Client: What is the target, and where is its site?

Consultant: It is a bacterial transcriptional regulator of the Rrf2 family. The site is mostly helical, with adjoining loops and a bit of strand. Structures and binding outcomes here are all computed, not measured.

Client: The target sequence is MATNCRFAFGVHVMSVLALNPEENYSSDTLGHTVNTNPVVIRRLLLDLKEAGLVETQRGPGGGAKLARAADEINLAQIYRAASGEVEPFGEHPHQPAQCCQVGREIKHVLERVSESARRAVEAEFEAVTLADVLSEIKNPVPL

The starting binder is MSEEERYYIINKFTNMIKDALEIEPDDEEKAAMDMALEEIMNEFFASGGRMTAEEMVDKFAEGLGVDYSDEQRAKLGEVFEAYKKELAQ

Modelled complex:
């Protein structure tokens, strides 16, 4: 049950922008290629713009384009912009029972372990640029 | 209501407002319209469905920071009657 596709959509959107860096793309066009609702795309673009990865041009013929060169953008930047503060593994929806030691301590333990895992994922993404992604799209690696 | 259903309804009504008002919003203006529609949707459900179309028009105008003409408010009223019915399903 996947509840957050925003990283995948972010990389997809950014790849389209990087392929034709001089073109502006509308949320409708990007929604079509991603195959998702334009509302999702418009929100994603706002987050990518806030992160300094995308710039927007208003008015007729406007749209979204890269704010930086594809080799200056890595996947960790896209991951942080698209995922924000979302925990990769979820959290207890309600406070655990405080009458036992496990209930008192488990959230803090999981918080530490989850943060370590998050940093490892980001480190892997830091090693991959948007230019690397484009290169693989143009020259696919065999399955 | 799933996230997919929420976004479908919001996009549908952003476009209905665009058409009713005969305006050509860019993506940033559409994003502001989307946000206003989502806020209205959240308030509608929090109120137990007691929000009127007139209240929705007022909240939309406030959210966009636009002083709509009487004619535009009438057109928005018709759209928000439809929005209310859609959300009540």
């Amino acid at each position: 049950m996947a509840t957050n596709c925003r990283f995948a959509f972010g990389v997809h959107v950014m790849s389209v922008l990087a392929l034709n860096p001089e073109e502006n793309y509308s949320s409708d066009t990007l929604g079509h290629t991603v195959n998702t609702n334009p509302v999702v795309i418009r929100r994603l673009l706002l987050d990518l713009k806030e992160a300094g990865l995308v710039e927007t041009q208003r008015g007729p013929g406007g749209g979204a384009k890269l704010a930086r060169a594809a080799d200056e953008i890595n996947l960790a930047q896209i991951y942080r912009a698209a995922s924000g503060e979302v925990e990769p593994f979820g959290e207890h929806p309600h406070q655990p029972a405080q009458c036992c030691q496990v209930g008192r301590e488990i959230k803090h333990v999981l918080e530490r372990v989850s943060e370590s895992a998050r940093r490892a994922v980001e480190a892997e993404f830091e090693a991959v640029t948007l230019a690397d992604v484009l290169s693989e799209i143009k020259n696919p690696v065999p399955l | 209501m799933s996230e997919e259903e929420r976004y479908y309804i919001i996009n549908k009504f952003t476009n209905m407002i665009k058409d009713a008002l005969e305006i050509e919003p860019d993506d940033e203006e559409k994003a502001a319209m989307d946000m206003a529609l989502e806020e209205i949707m959240n308030e509608f459900f929090a109120s137990g469905g007691r929000m009127t179309a007139e209240e929705m028009v007022d909240k939309f105008a406030e959210g966009l920071g636009v002083d709509y003409s009487d004619e535009q408010r009438a057109k928005l009223g018709e759209v928000f009657e439809a929005y209310k019915k859609e959300l009540a399903q």

The first round swaps the binder's D34 for serine. What does D34S do?

Consultant: D34 rests against target V39 and forms a salt bridge with target R42. The swap brings a large predicted loss, leaving no reliable placement for the binder. Serine is short and neutral, so it probably cannot replace that pairing.

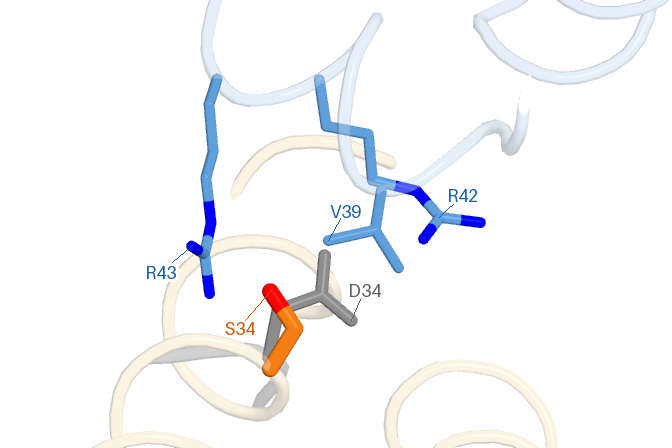
D34S near target V39, R42 and R43, with the old side chain gray, the new one orange and target residues blue. These views use one predicted model apiece and draw its polar contacts as dashes; only those that persist from model to model count as bonds in the text.

Client: And D34E, at that same contact?

Consultant: Predicted binding is weaker. Glutamate still reaches target V39 and R42, and binder D27 gains a bridge to R42, but binder N11 loses its hydrogen bond there. Length seems to matter as well as charge.

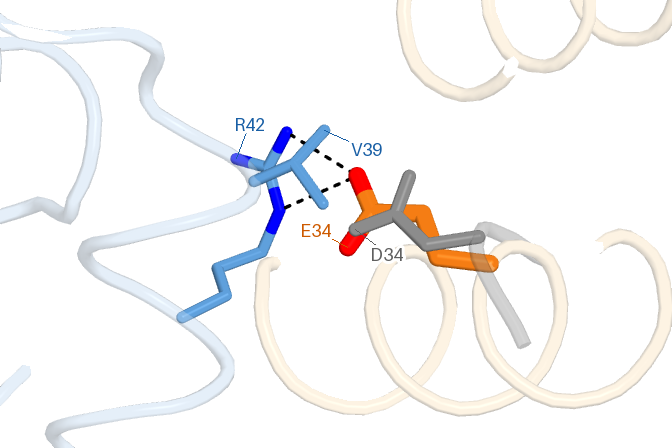
D34E beside target V39 and R42.

Client: What about E28F/E29I/K30R/D34K?

Consultant: Binder E28 bridges to target K49 and R58, E29 to target R58, K30 to target D28, and D34 to target R42. This variant is expected to be a much weaker binder, with no dependable pose. Removing three acids that face positive residues is a likely cause, though no single swap can be blamed.

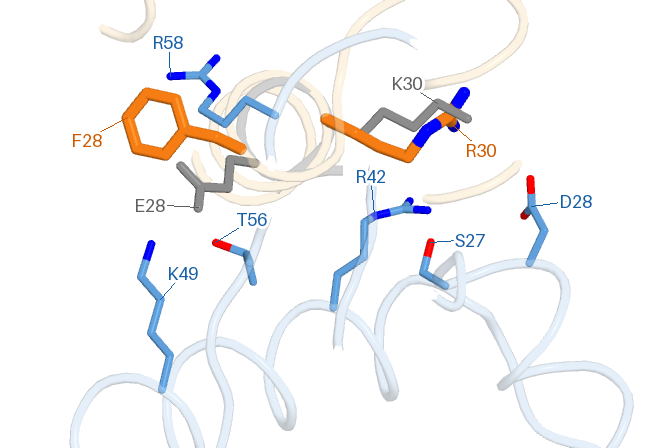
E28F and K30R, overlaid on the earlier pose, near target D28, R42, K49 and R58.

Client: How does E28Q fare?

Consultant: Besides its two bridges, binder E28 hydrogen-bonds to target T56. Predicted binding is about the same, so the starting design stays. Glutamine keeps just a hydrogen bond to target K49, suggesting the charge is dispensable.

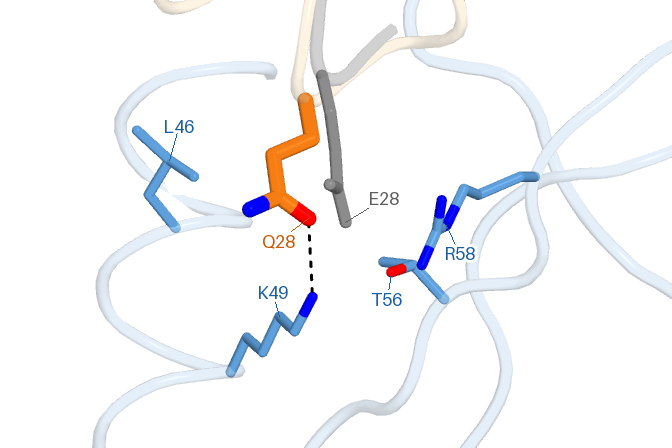
E28Q among target L46, K49, T56 and R58.

Client: And D34K/E38K?

Consultant: These binder acids pair with target R42 and R43, respectively. The combination is predicted to be very damaging, and the binder finds no convincing position. Lysines facing arginines would presumably be repelled.

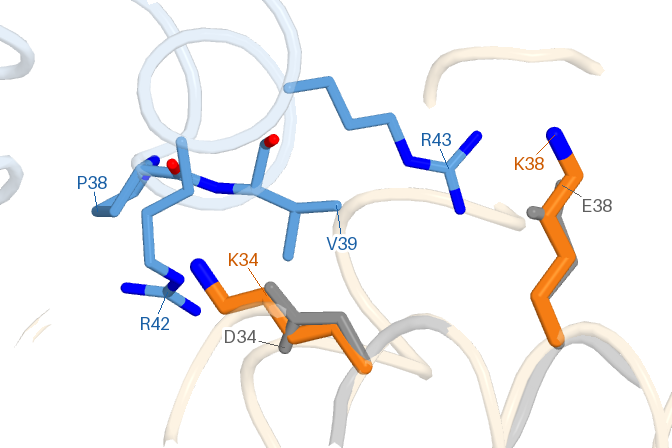
D34K/E38K, overlaid on the earlier pose, near target V39, R42 and R43.

Client: What happens with E28P?

Consultant: It replaces the glutamate touching target K49, T56 and R58, and is predicted to be tolerated, without a gain. Proline sits against target T56. Binder A31 now meets target R42, while binder K30 loses its bridge to target D28. Helices often accept proline near their start, which may apply here.

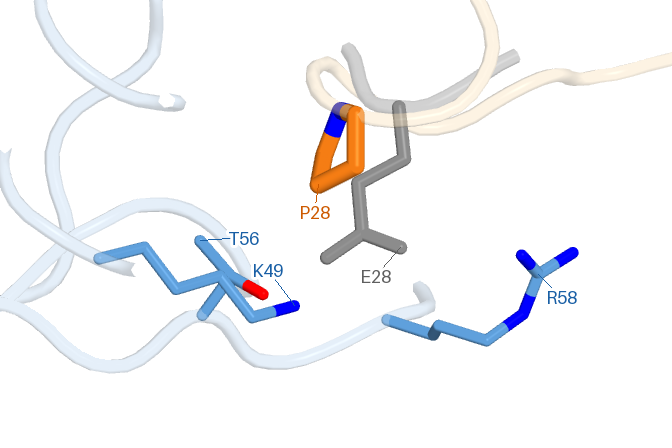
E28P beside target K49, T56 and R58.

Client: And D34W?

Consultant: Exchanging this partner of target V39 and R42 is computed to be strongly unfavorable, with no trustworthy pose. Tryptophan lacks the charge and may also be too bulky.

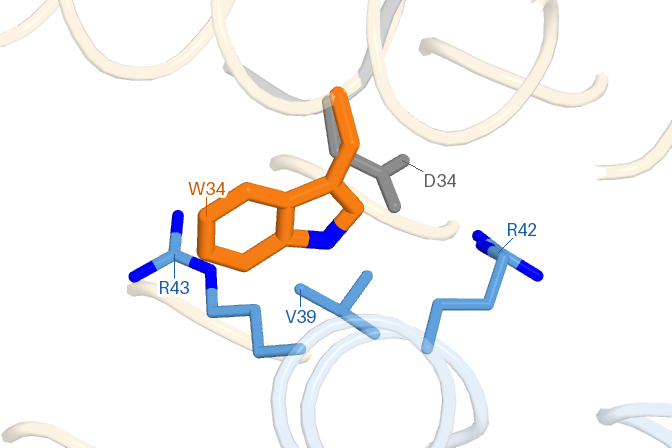
D34W, overlaid on the earlier pose, near target V39, R42 and R43.

Client: What of Y7W/N11R/E28D/A31W?

Consultant: Binder Y7 lies against target N37, V39 and V40, and N11 hydrogen-bonds to target R42. Binder E28 pairs with target K49 and R58, and A31 touches target L46. Predicted binding is far weaker, and the placement is uncertain. Crowding or repulsion from R42 could be responsible, but the swaps cannot be separated.

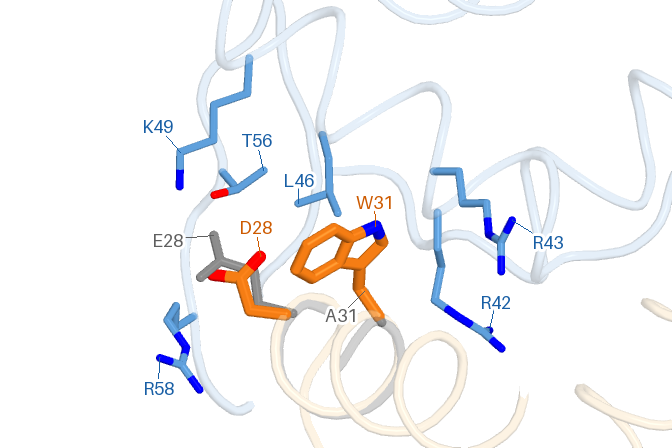
A31W and E28D, overlaid on the earlier pose, near target R42, R43, L46 and K49.

Client: How about N11D?

Consultant: Binder N11 touches target N37, P38 and V39, alongside its hydrogen bond to R42. The swap gives a predicted gain and becomes the best design so far. Aspartate keeps the P38 and V39 contacts and forms a salt bridge with R42, probably benefiting from added charge in a similar shape.

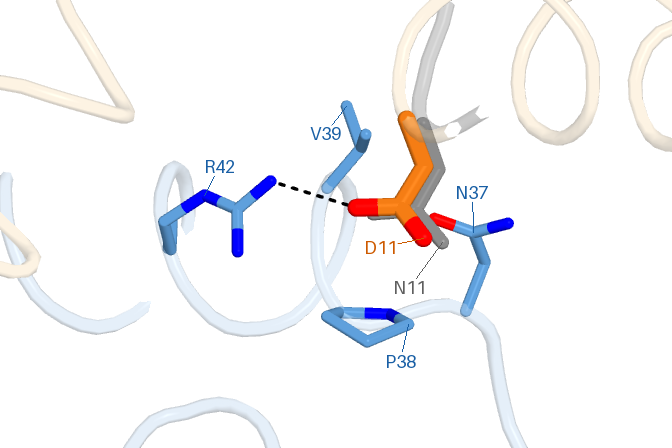
N11D beside target N37, P38, V39 and R42.

Client: And Y7L/M35D on top of that?

Consultant: Binder Y7 covers target N37, V39 and V40, while M35 has no consistent partner. The pair is predicted to be advantageous, and both are carried forward. Leucine gives up V40 but keeps the other contacts, including a backbone hydrogen bond to N37. Binder D35 bridges to target R43, a plausible source of the gain, though it is not tested alone.

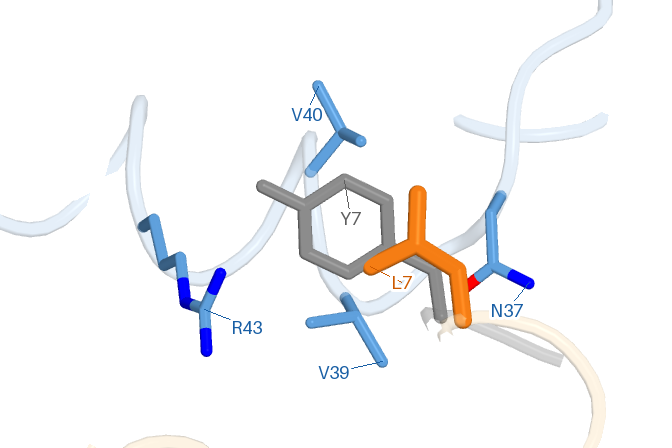
Y7L near target N37, V39, V40 and R43.

Client: What does L7A/E38D do?

Consultant: Binder L7 contacts target N37 and V39, and E38 bridges to target R43. The predicted loss is large. Aspartate keeps the bridge, whereas alanine no longer reaches V39. Lost hydrophobic contact may contribute, although both side chains shorten at once.

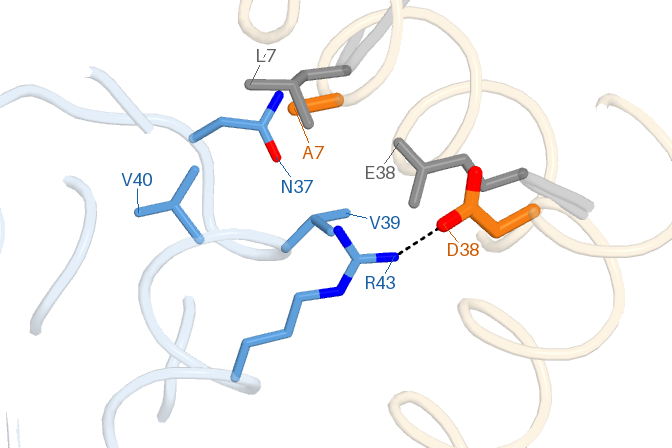
L7A/E38D near target N37, V39, V40 and R43.

Client: And K30S?

Consultant: Binder K30 lies along target R42, close to its like charge. The variant is expected to be a weaker binder. Serine still touches R42, and binder K18 now comes near that arginine. Any relief from repulsion may simply be offset, but the contacts give no firm explanation.

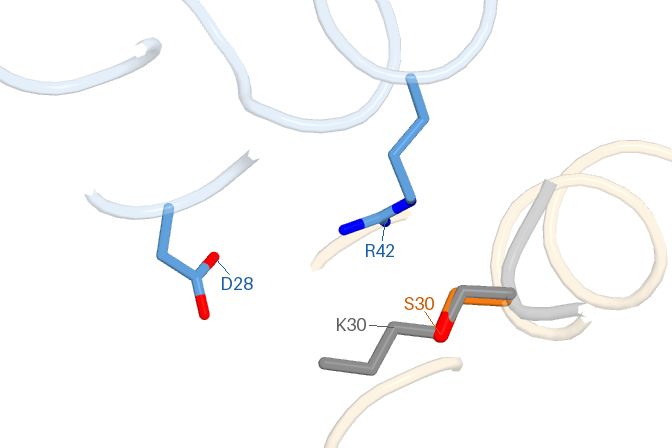
K30S beside target D28 and R42.

Client: What about E28D/E38K?

Consultant: Binder E28 now touches target L46 and bridges to target K49, while E38 pairs with target R43. Predicted binding is much weaker, with no credible pose. Since other swaps at binder position 28 are tolerated, lysine facing R43 is a suspect, but the aspartate is not cleared.

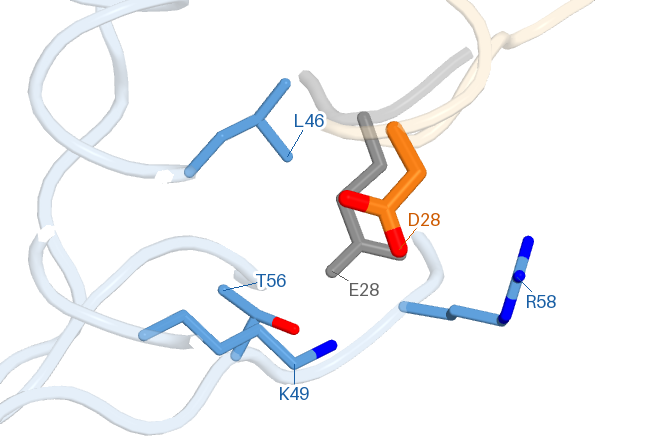
E28D, overlaid on the earlier pose, near target L46, K49, T56 and R58.

Client: And L7Y/E24K/K30Q/E39D?

Consultant: Binder L7 meets target N37 and V39, and K30 meets target R42. Binder E24 and E39 have no lasting contacts. The set is computed to be unfavorable. Tyrosine regains target V40 and glutamine hydrogen-bonds to R42, while the other two remain unengaged, so the contacts do not explain the loss.

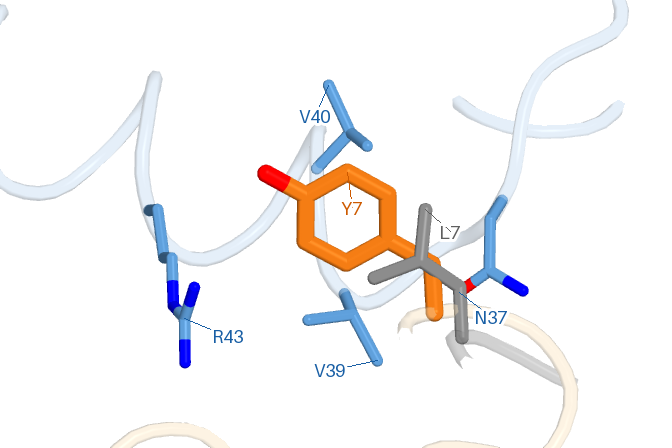
L7Y near target N37, V39, V40 and R43.

Client: How does N15K/D26S turn out?

Consultant: Binder N15 has no regular partner, and D26 bridges to target R58. Predicted binding is essentially unchanged, so neither swap is kept. Lysine bridges to target D28, while serine touches R58 without a charge pair. These effects may cancel, or both may be small.

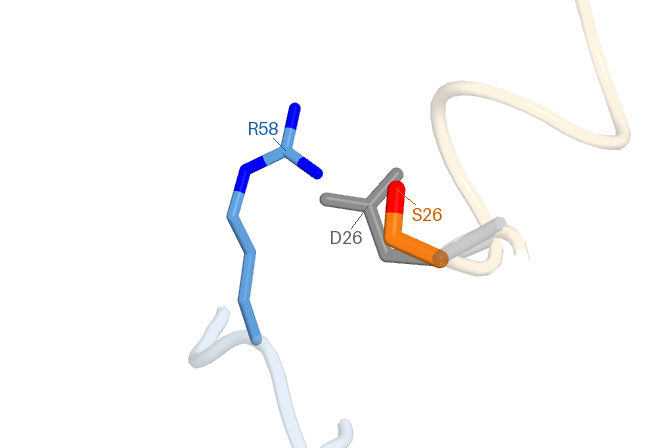
D26S beside target R58.

Client: And D19E/D26S/D27L/A31V?

Consultant: Binder D19 makes no persistent contact, and D26 pairs with target R58. Binder D27 hydrogen-bonds to target S27 and touches target R42, and A31 touches target L46. This variant is expected to be a stronger binder, and all four swaps join the best design so far.

Leucine nestles against target R42, L45, L46 and T56, and valine against target R42, R43 and L46. Binder E19 stays unengaged, S26 only grazes R58, and E38 loses its bridge to R43. Covering the target's leucines and the nonpolar stems of its arginines probably helps, though no swap earns the credit alone.

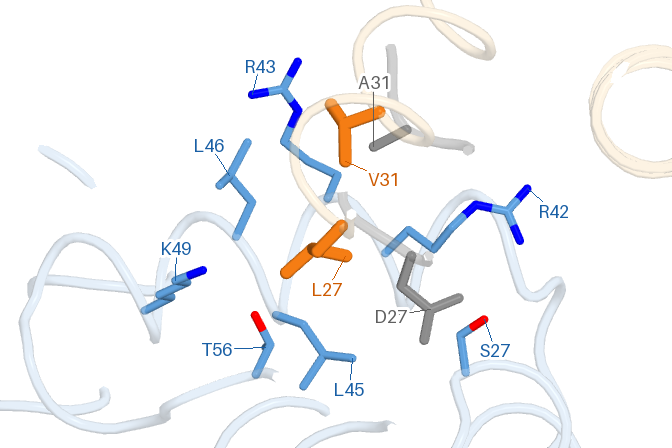
D27L and A31V among target R42, R43, L45, L46 and T56.

Client: What does Y8E change?

Consultant: Binder Y8 only brushes target N37. The swap is computed to be neutral and is not kept. Glutamate is just as peripheral, which likely explains the result.

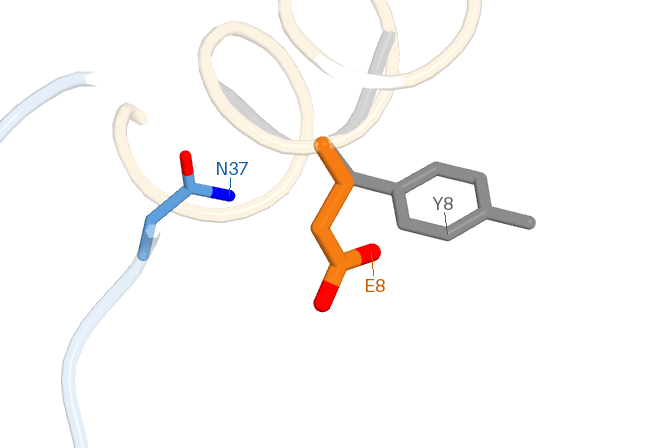
Y8E beside target N37.

Client: And Y8H/L27Q?

Consultant: Binder Y8 skims target N37, while L27 touches target R42, L45, L46 and T56. There is a predicted loss. Histidine remains marginal, and glutamine retains only T56, although binder E38 recovers its bridge to target R43. Losing leucine's hydrophobic contacts is the likelier cause.

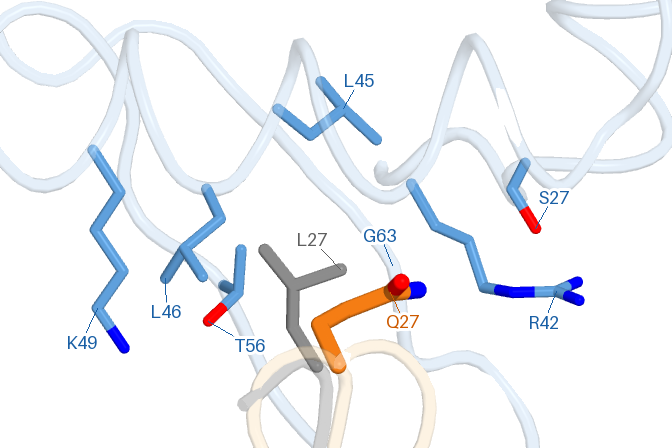
L27Q among target R42, L45, L46 and T56.

Client: How about E24V?

Consultant: Binder E24, in a loop, rests on target G59. Predicted binding holds about level, so the swap is not adopted. Valine touches target R58 and makes a backbone hydrogen bond to it, apparently an even trade.

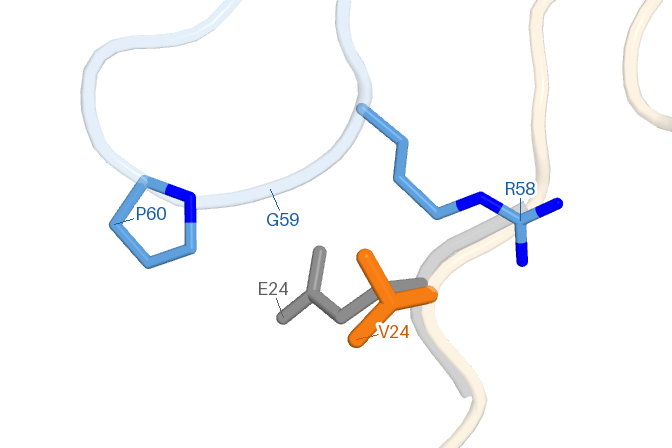
E24V near target R58, G59 and P60.

Client: Which design comes out best overall?

Consultant: The one carrying Y7L/N11D/D19E/D26S/D27L/A31V/M35D. Its predicted binding is far stronger than the starting design's, and its interface is modelled with confidence.

Its sequence is MSEEERLYIIDKFTNMIKEALEIEPSLEEKVAMDDALEEIMNEFFASGGRMTAEEMVDKFAEGLGVDYSDEQRAKLGEVFEAYKKELAQ

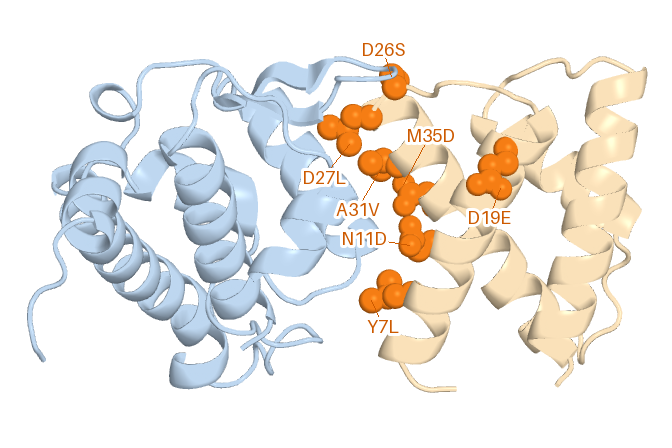
The final complex, with the target pale blue, the binder pale orange and side chains that differ from the start as orange spheres.

Client: So what does this target want from a binder?

Consultant: The predictions favor acids around its arginines, next to a hydrophobic patch. Binder D11 and D34 pair with target R42, and D35 with target R43. At binder position 34, aspartate beats every alternative tried, even glutamate. Binder L27 and V31 cover the area around target L46, while L7 and I10 cover target V39. Binder K30 is preferred over serine, for unclear reasons.

Binder positions 8, 24 and 28 accept some substitutions. The predictions argue against lysines at binder positions 34 and 38, alanine at 7 and glutamine at 27, though those warnings all come from combined swaps.